Redesigning a minibinder against a bacterial Fe-S metabolism protein

The target is a bacterial Fe-S metabolism associated domain-containing protein, possibly a single domain of it. The binder is a helical miniprotein of 73 residues.

Target sequence: MSDIRNKMEELKNEFSIFDDPREKYIYLVDIAKKSPGVNPADQNDNNKVYGCTSQAWILCEEGSDKTYNFHTDSDAMIVKGLLFILQRLFNGHNKKEILSINGDNILKEIGLGDSISSQRTNGFGAAIHKIQNELVV

Starting binder: NLNEKIKEKFKELIKMDPKDQVIYLQDFADFLIENGYDESDTDSFVLELIKMDDEEFKEALKKALKAFKELNQ

The predicted pose of the binder on its target:
Amino acid sequence: MSDIRNKMEELKNEFSIFDDPREKYIYLVDIAKKSPGVNPADQNDNNKVYGCTSQAWILCEEGSDKTYNFHTDSDAMIVKGLLFILQRLFNGHNKKEILSINGDNILKEIGLGDSISSQRTNGFGAAIHKIQNELVV
Amino acid sequence: NLNEKIKEKFKELIKMDPKDQVIYLQDFADFLIENGYDESDTDSFVLELIKMDDEEFKEALKKALKAFKELNQ
């Protein structure tokens, strides 16, 4: 719980360096460039995030300790960056911790609310919904 | 009709306060992609514009608008 919240505070601090939404956008692209993405074999219908204008994928792997590790990718650089942020937040956490997070406010809480369009925000929400629905099953 | 909509979006960008440009450019990019423009080229174009200072940005938009008007003739 506090660990995901600590990661969100760290991201907020990273973005707080910039007052200009344009600089935040550029920093998000830099984050996206660090993402290794996913292999083409994992870019399939099971991993696809629906509700995005671009193609996006999330691969979920459960560890023996009941923590989860996500691998994310997108054809759109901004979406790839947003998904990599989501990957950073949730990786290494258990089901209870991940399901406790209200995804609707993450981008605002980390300081990206003035830099990301509503369409991209909705796509980010769809990605969180996909993750949380898979964990409930 | 697509060309007219694109001209109007460039005109709005030229007048727009820089704080509002980054969200508007994302919406513009989505509009272009939905109308058949390549996603990678469009994302690169938006990033190039975002990296420009205000003077470069206005000049690039005026040049693009002029070129786009000539294609419509």

The site on the target includes a helical face carrying P21, R22, Y25, I26 and V29, a loop from D114 to S117 with R120 just beyond it, and a patch formed by D75, A76 and M77.

Each round mutates the template, meaning the best design so far. All structures and binding outcomes here are predictions, with no affinity measurements behind them.

Problem 1. Binder V46, in helix 3, only grazes target Y25. What does V46I do?

Solution. It is predicted to be advantageous and enters the template. I46 has no stable target contact, and packing against target D75, A76 and Q119 is lost elsewhere, so the contacts do not explain the gain.

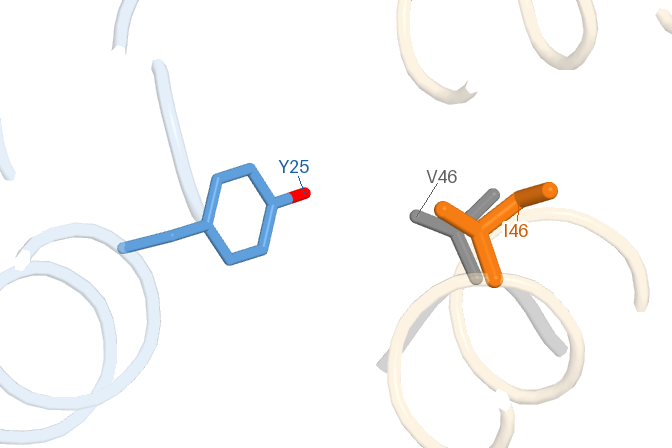
V46I beside target Y25, with the old side chain in gray, the new one in orange and the target in blue. The close-ups each come from a single predicted structure, whose polar contacts are dashed; a bond that most other predictions lack is treated as absent in the text.

Problem 2. Binder Q26, in helix 2, lies against target Y25 and S117 and hydrogen bonds to the backbone of S115 and S117. How does Q26A fare?

Solution. It is far inferior by the score, and the template stays. The binder can no longer be placed reliably, probably because alanine can neither reach the loop backbone nor bond to it.

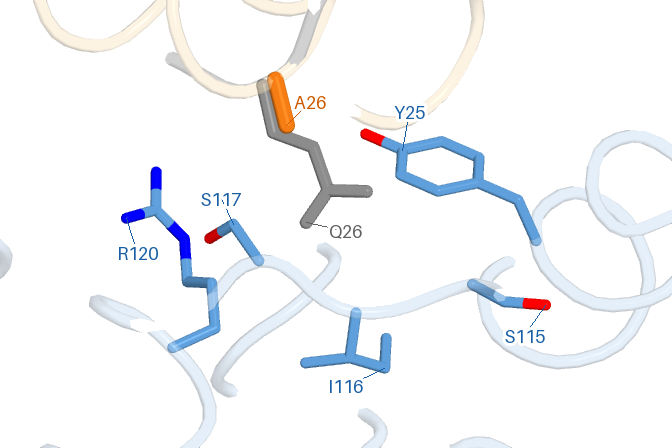
Q26A laid onto the template's pose, near target Y25, S115, I116 and S117.

Problem 3. Binder E34 has no lasting target contact, and D43 just brushes target A76 and M77. What comes of E34Q/D43G?

Solution. The pair is predicted to be tolerated, with no real change, and is not kept. Neither new residue engages the target, though binder Q26 adds a hydrogen bond to target S117. Both acids seem dispensable in this template.

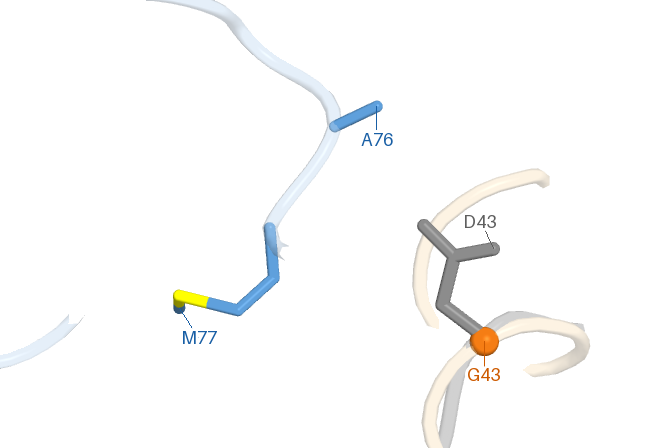
D43G beside target A76 and M77.

Problem 4. In helix 3, binder E39 sits near the like charge of target D75, while T42 has no steady partner. What happens with E39Q/T42V?

Solution. The pair is computed to be favorable and is carried forward. Q39 rests against target D75 and A76, while V42 stays unengaged. Binder D43 now packs against target M77 and hydrogen bonds to its backbone. Trading an acid for a neutral amide plausibly relieves repulsion, although the two mutations are not tested separately.

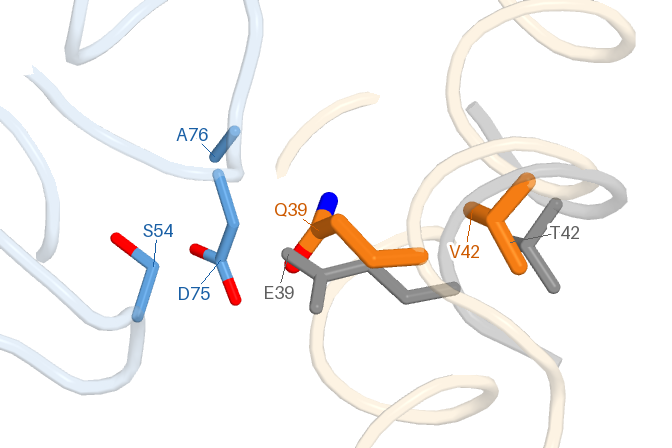
E39Q/T42V with target S54, D75 and A76.

Problem 5. Binder D30, in helix 2, forms a salt bridge with target R120, and binder D43 holds target M77. What is the effect of D30N/D43W?

Solution. It is predicted to be severely damaging and is dropped. No trustworthy complex emerges. Asparagine lacks the charge for the bridge and tryptophan may be too bulky, so either or both could be responsible.

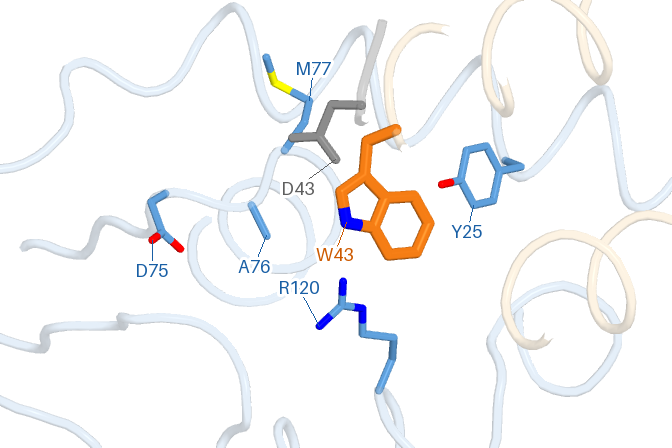
D43W with target Y25, D75, A76 and M77.

Problem 6. Binder I23, in helix 2, lies along target S115, I116 and S117, and binder D43 bonds to the backbone of target M77. Where does I23M/D43F lead?

Solution. The variant is inferior by the score and is set aside. M23 trades target S117 for D114. F43 touches target V29 and M77 without the hydrogen bond, and binder Q39 leaves target D75 and A76. The new nonpolar contact may not repay these losses.

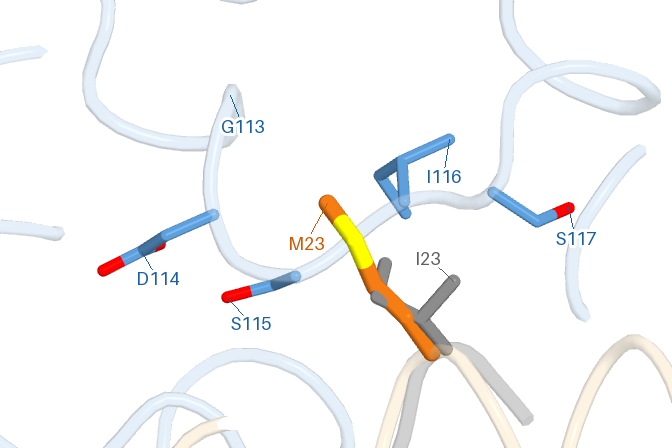
I23M along the target stretch from G113 to S117.

Problem 7. Binder D27, in helix 2, skims target S117, while D43 still grips target M77. How does D27Y/D43G compare?

Solution. It is computed to be unfavorable, so the template stands. Y27 packs against target S117 and hydrogen bonds to S118, but G43 loses target M77, and binder D54 loses its salt bridge to target R22. D43G may cost more than in round 3 because it now removes a hydrogen bond, though the tyrosine could also be at fault.

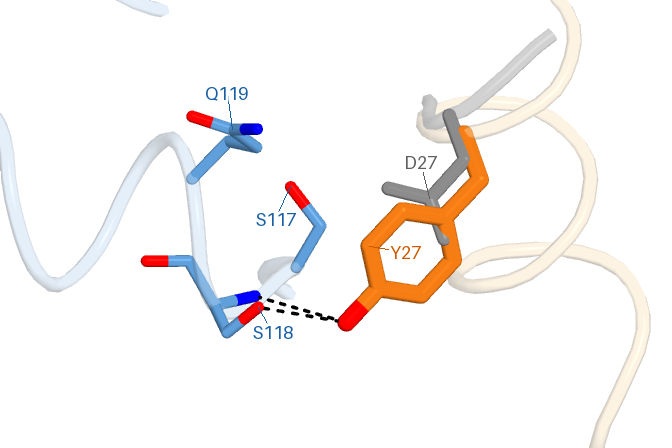
D27Y near target S117, S118 and Q119.

Problem 8. Binder K7 sits in helix 1, away from the target. What does the charge reversal K7E bring?

Solution. It is predicted to be tolerated, about level with the template, and is not adopted. A few contacts shift elsewhere, but E7 also stays clear of the target, which probably explains the indifference.

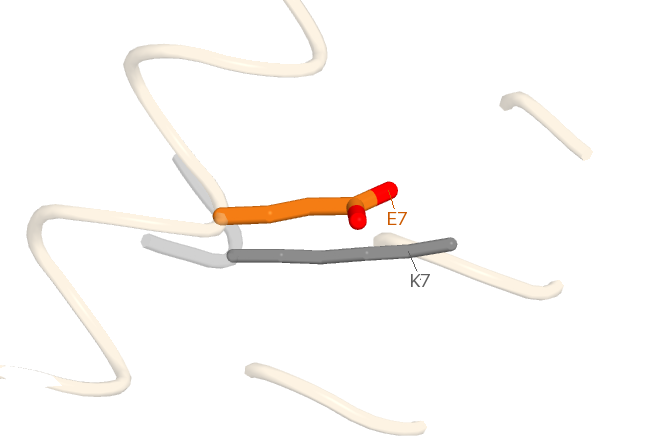
K7E, with no target residue close enough to draw.

Problem 9. Binder Q26 hydrogen bonds to target S115 and S117, and binder I50, in helix 3, leans on target R22, Y25 and I26. What follows from Q26K/I50M?

Solution. The pair is computed to be strongly unfavorable and is discarded. M50 keeps the same partners, whereas K26 touches target I78 and S117 without hydrogen bonding. The salt bridge from binder D30 to target R120 also goes. Lysine is the likelier culprit, perhaps because it lacks the amide and puts positive charge near that arginine.

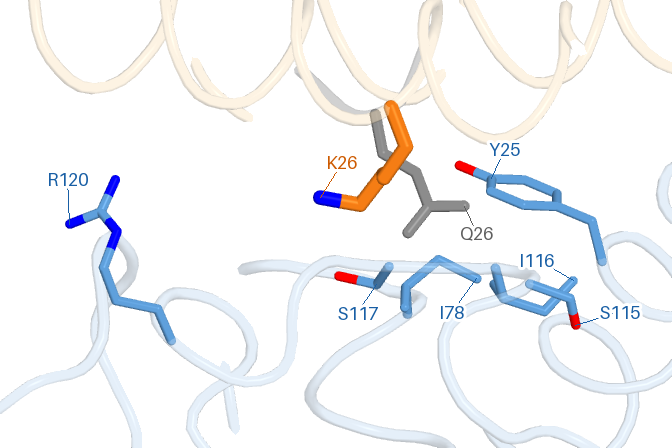
Q26K among target Y25, I78, S115, S117 and R120.

Problem 10. Besides its hydrogen bonds, binder Q26 packs against target Y25, I116 and S117. What about Q26L?

Solution. It is predicted to be highly damaging, and glutamine stays. The variant finds no dependable binding position. Leucine offers similar bulk without the polar tip, which suggests that the hydrogen bonds matter more than filling the space.

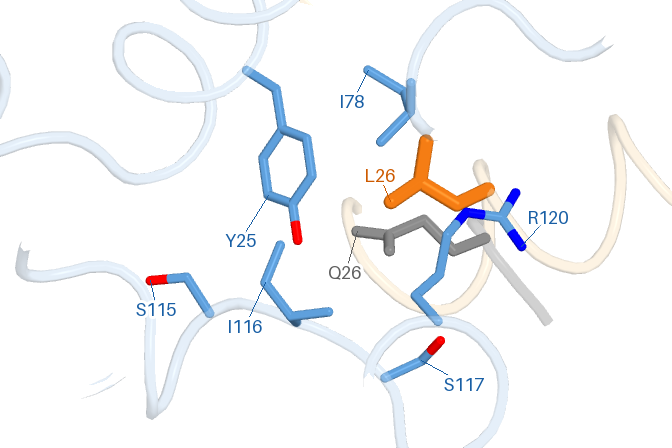
Q26L with target Y25, I78, S115, I116 and S117.

Problem 11. Binder Q21, in helix 2, lightly touches target R22, and binder I50 covers target R22, Y25 and I26. How does Q21R/I50S turn out?

Solution. It is inferior by the score and is not retained. R21 finds no steady partner. S50 hydrogen bonds to target R22 through its backbone but packs only against Y25, and the salt bridge from binder D54 disappears. Lost nonpolar cover and added positive charge near target R22 are both plausible causes.

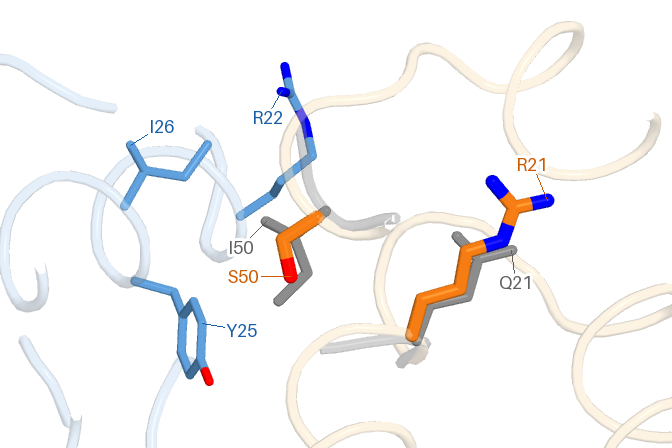
Q21R/I50S with target R22, Y25 and I26.

Problem 12. In the loop after helix 3, binder D53 has no stable contact and D54 forms a salt bridge with target R22. What does D53K/D54G do?

Solution. The pair is superior by the score and joins the template. K53 forms a salt bridge with target D20, while G54 gives up the old one. The loop may now suit the nearby acid better, or glycine may ease its backbone shape. Neither mutation can be credited alone.

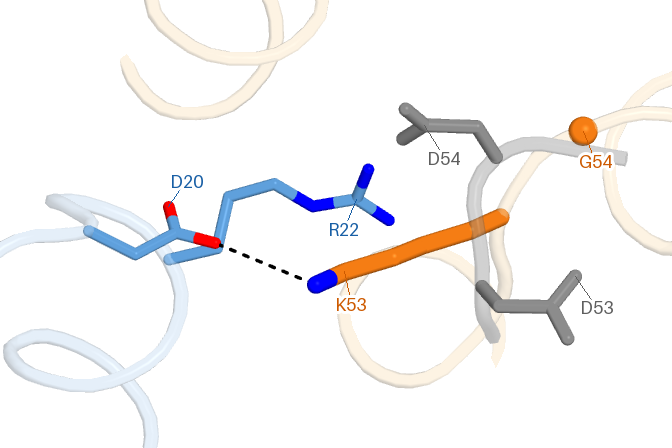
D53K/D54G beside target D20 and R22.

Problem 13. Binder I46 now grazes target Y25, and the backbone of binder loop residue M52 hydrogen bonds to target R22. What results from I46L/M52K?

Solution. The pair is predicted to be damaging and is left behind. L46 and K52 make the same contacts as before, so these offer no explanation. Altered packing within the binder is one possibility.

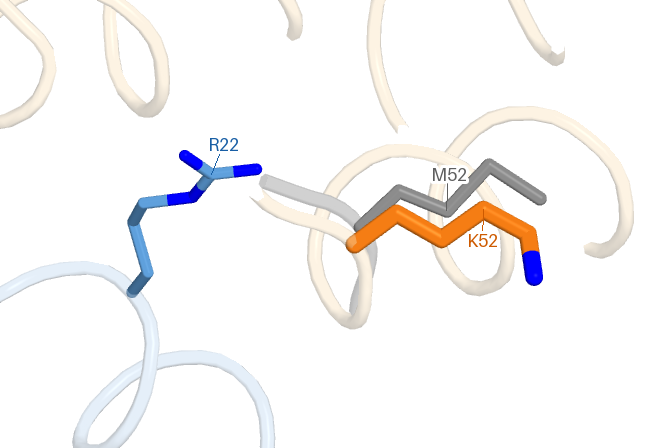
M52K next to target R22.

Problem 14. Binder Q39 rests on target D75 and A76. How does Q39H fare?

Solution. It is computed to be unfavorable, and Q39 remains. H39 touches target S54 and D75 but loses A76. The rigid ring may fit this patch less well than a flexible amide.

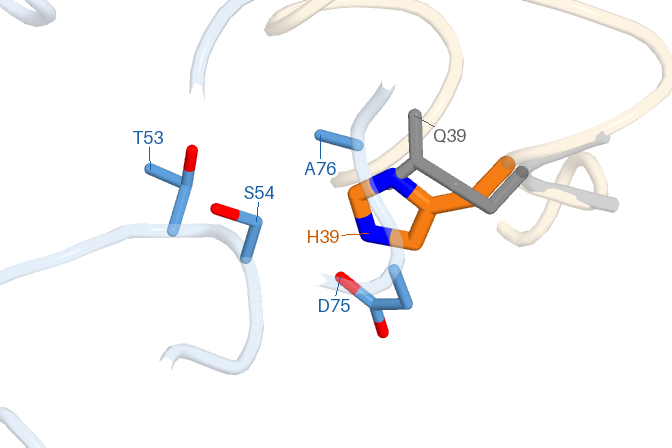
Q39H near target T53, S54, D75 and A76.

Problem 15. Binder V22, in helix 2, nestles against target P21, R22 and Y25, while binder L49 only skims target R22. What happens with V22E/L49Y?

Solution. The variant is far inferior by the score and is rejected. No reliable complex is modelled. Forcing a charge into valine's snug position is the likely problem, though the larger tyrosine may contribute.

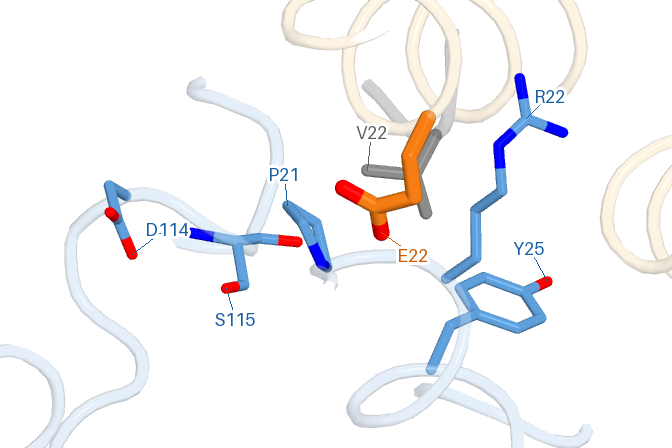
V22E among target P21, R22, Y25, D114 and S115.

Problem 16. Binder I23 contacts target S115, I116 and S117, and binder Q39 contacts target D75 and A76. What is the effect of I23V/Q39R?

Solution. It is predicted to be damaging, and the template is unchanged. V23 loses target I116. R39 gains a salt bridge to target D75 and a hydrogen bond to the T53 backbone, but approaches the like charge of target R120. Binder D43 also releases target M77. Together, these costs may outweigh the new bonds.

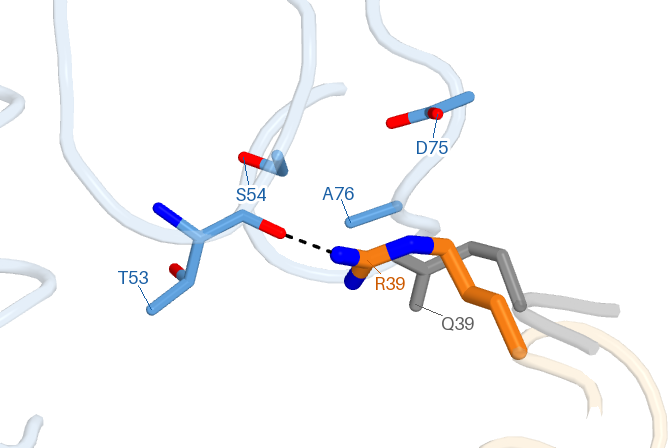
Q39R with target T53, S54, D75 and A76.

The best design is the template from round 12, carrying E39Q/T42V/V46I/D53K/D54G. It is far superior to the start by the score, and its interface is predicted with confidence.

Final binder: NLNEKIKEKFKELIKMDPKDQVIYLQDFADFLIENGYDQSDVDSFILELIKMKGEEFKEALKKALKAFKELNQ

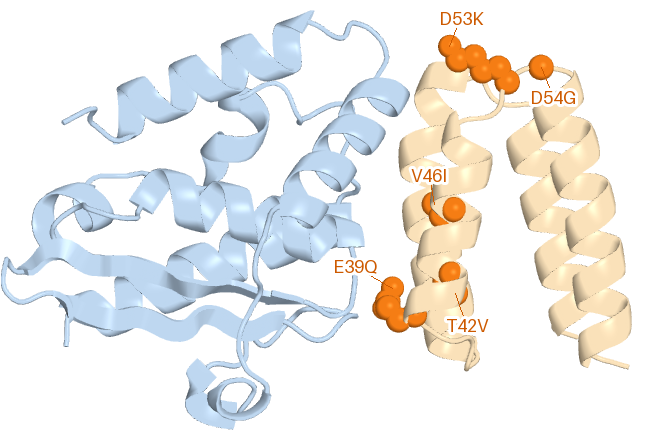
The final complex, with the target in pale blue, the binder in pale orange and the side chains that differ from the start as orange spheres.

The predictions most clearly favor glutamine at binder position 26, bonding to the backbone of target S115 and S117. Around it they favor nonpolar side chains, with binder V22 and I50 on the target helix bearing Y25, and binder I23 along the target loop, although each is varied only in a pair. Binder L47 also packs on that helix but is untested. Isoleucine is preferred to valine at binder position 46 for reasons the contacts leave open.

At the edges, the favored design pairs binder D30 with target R120, binder K53 with target D20 and binder D43 with the backbone of target M77, and it sets a neutral amide at position 39 beside target D75. The predictions argue against alanine or leucine at binder position 26 and histidine at 39. Less certainly, they discourage lysine at 26, an acid at 22, aromatics at 43, serine at 50 and either charge at 39.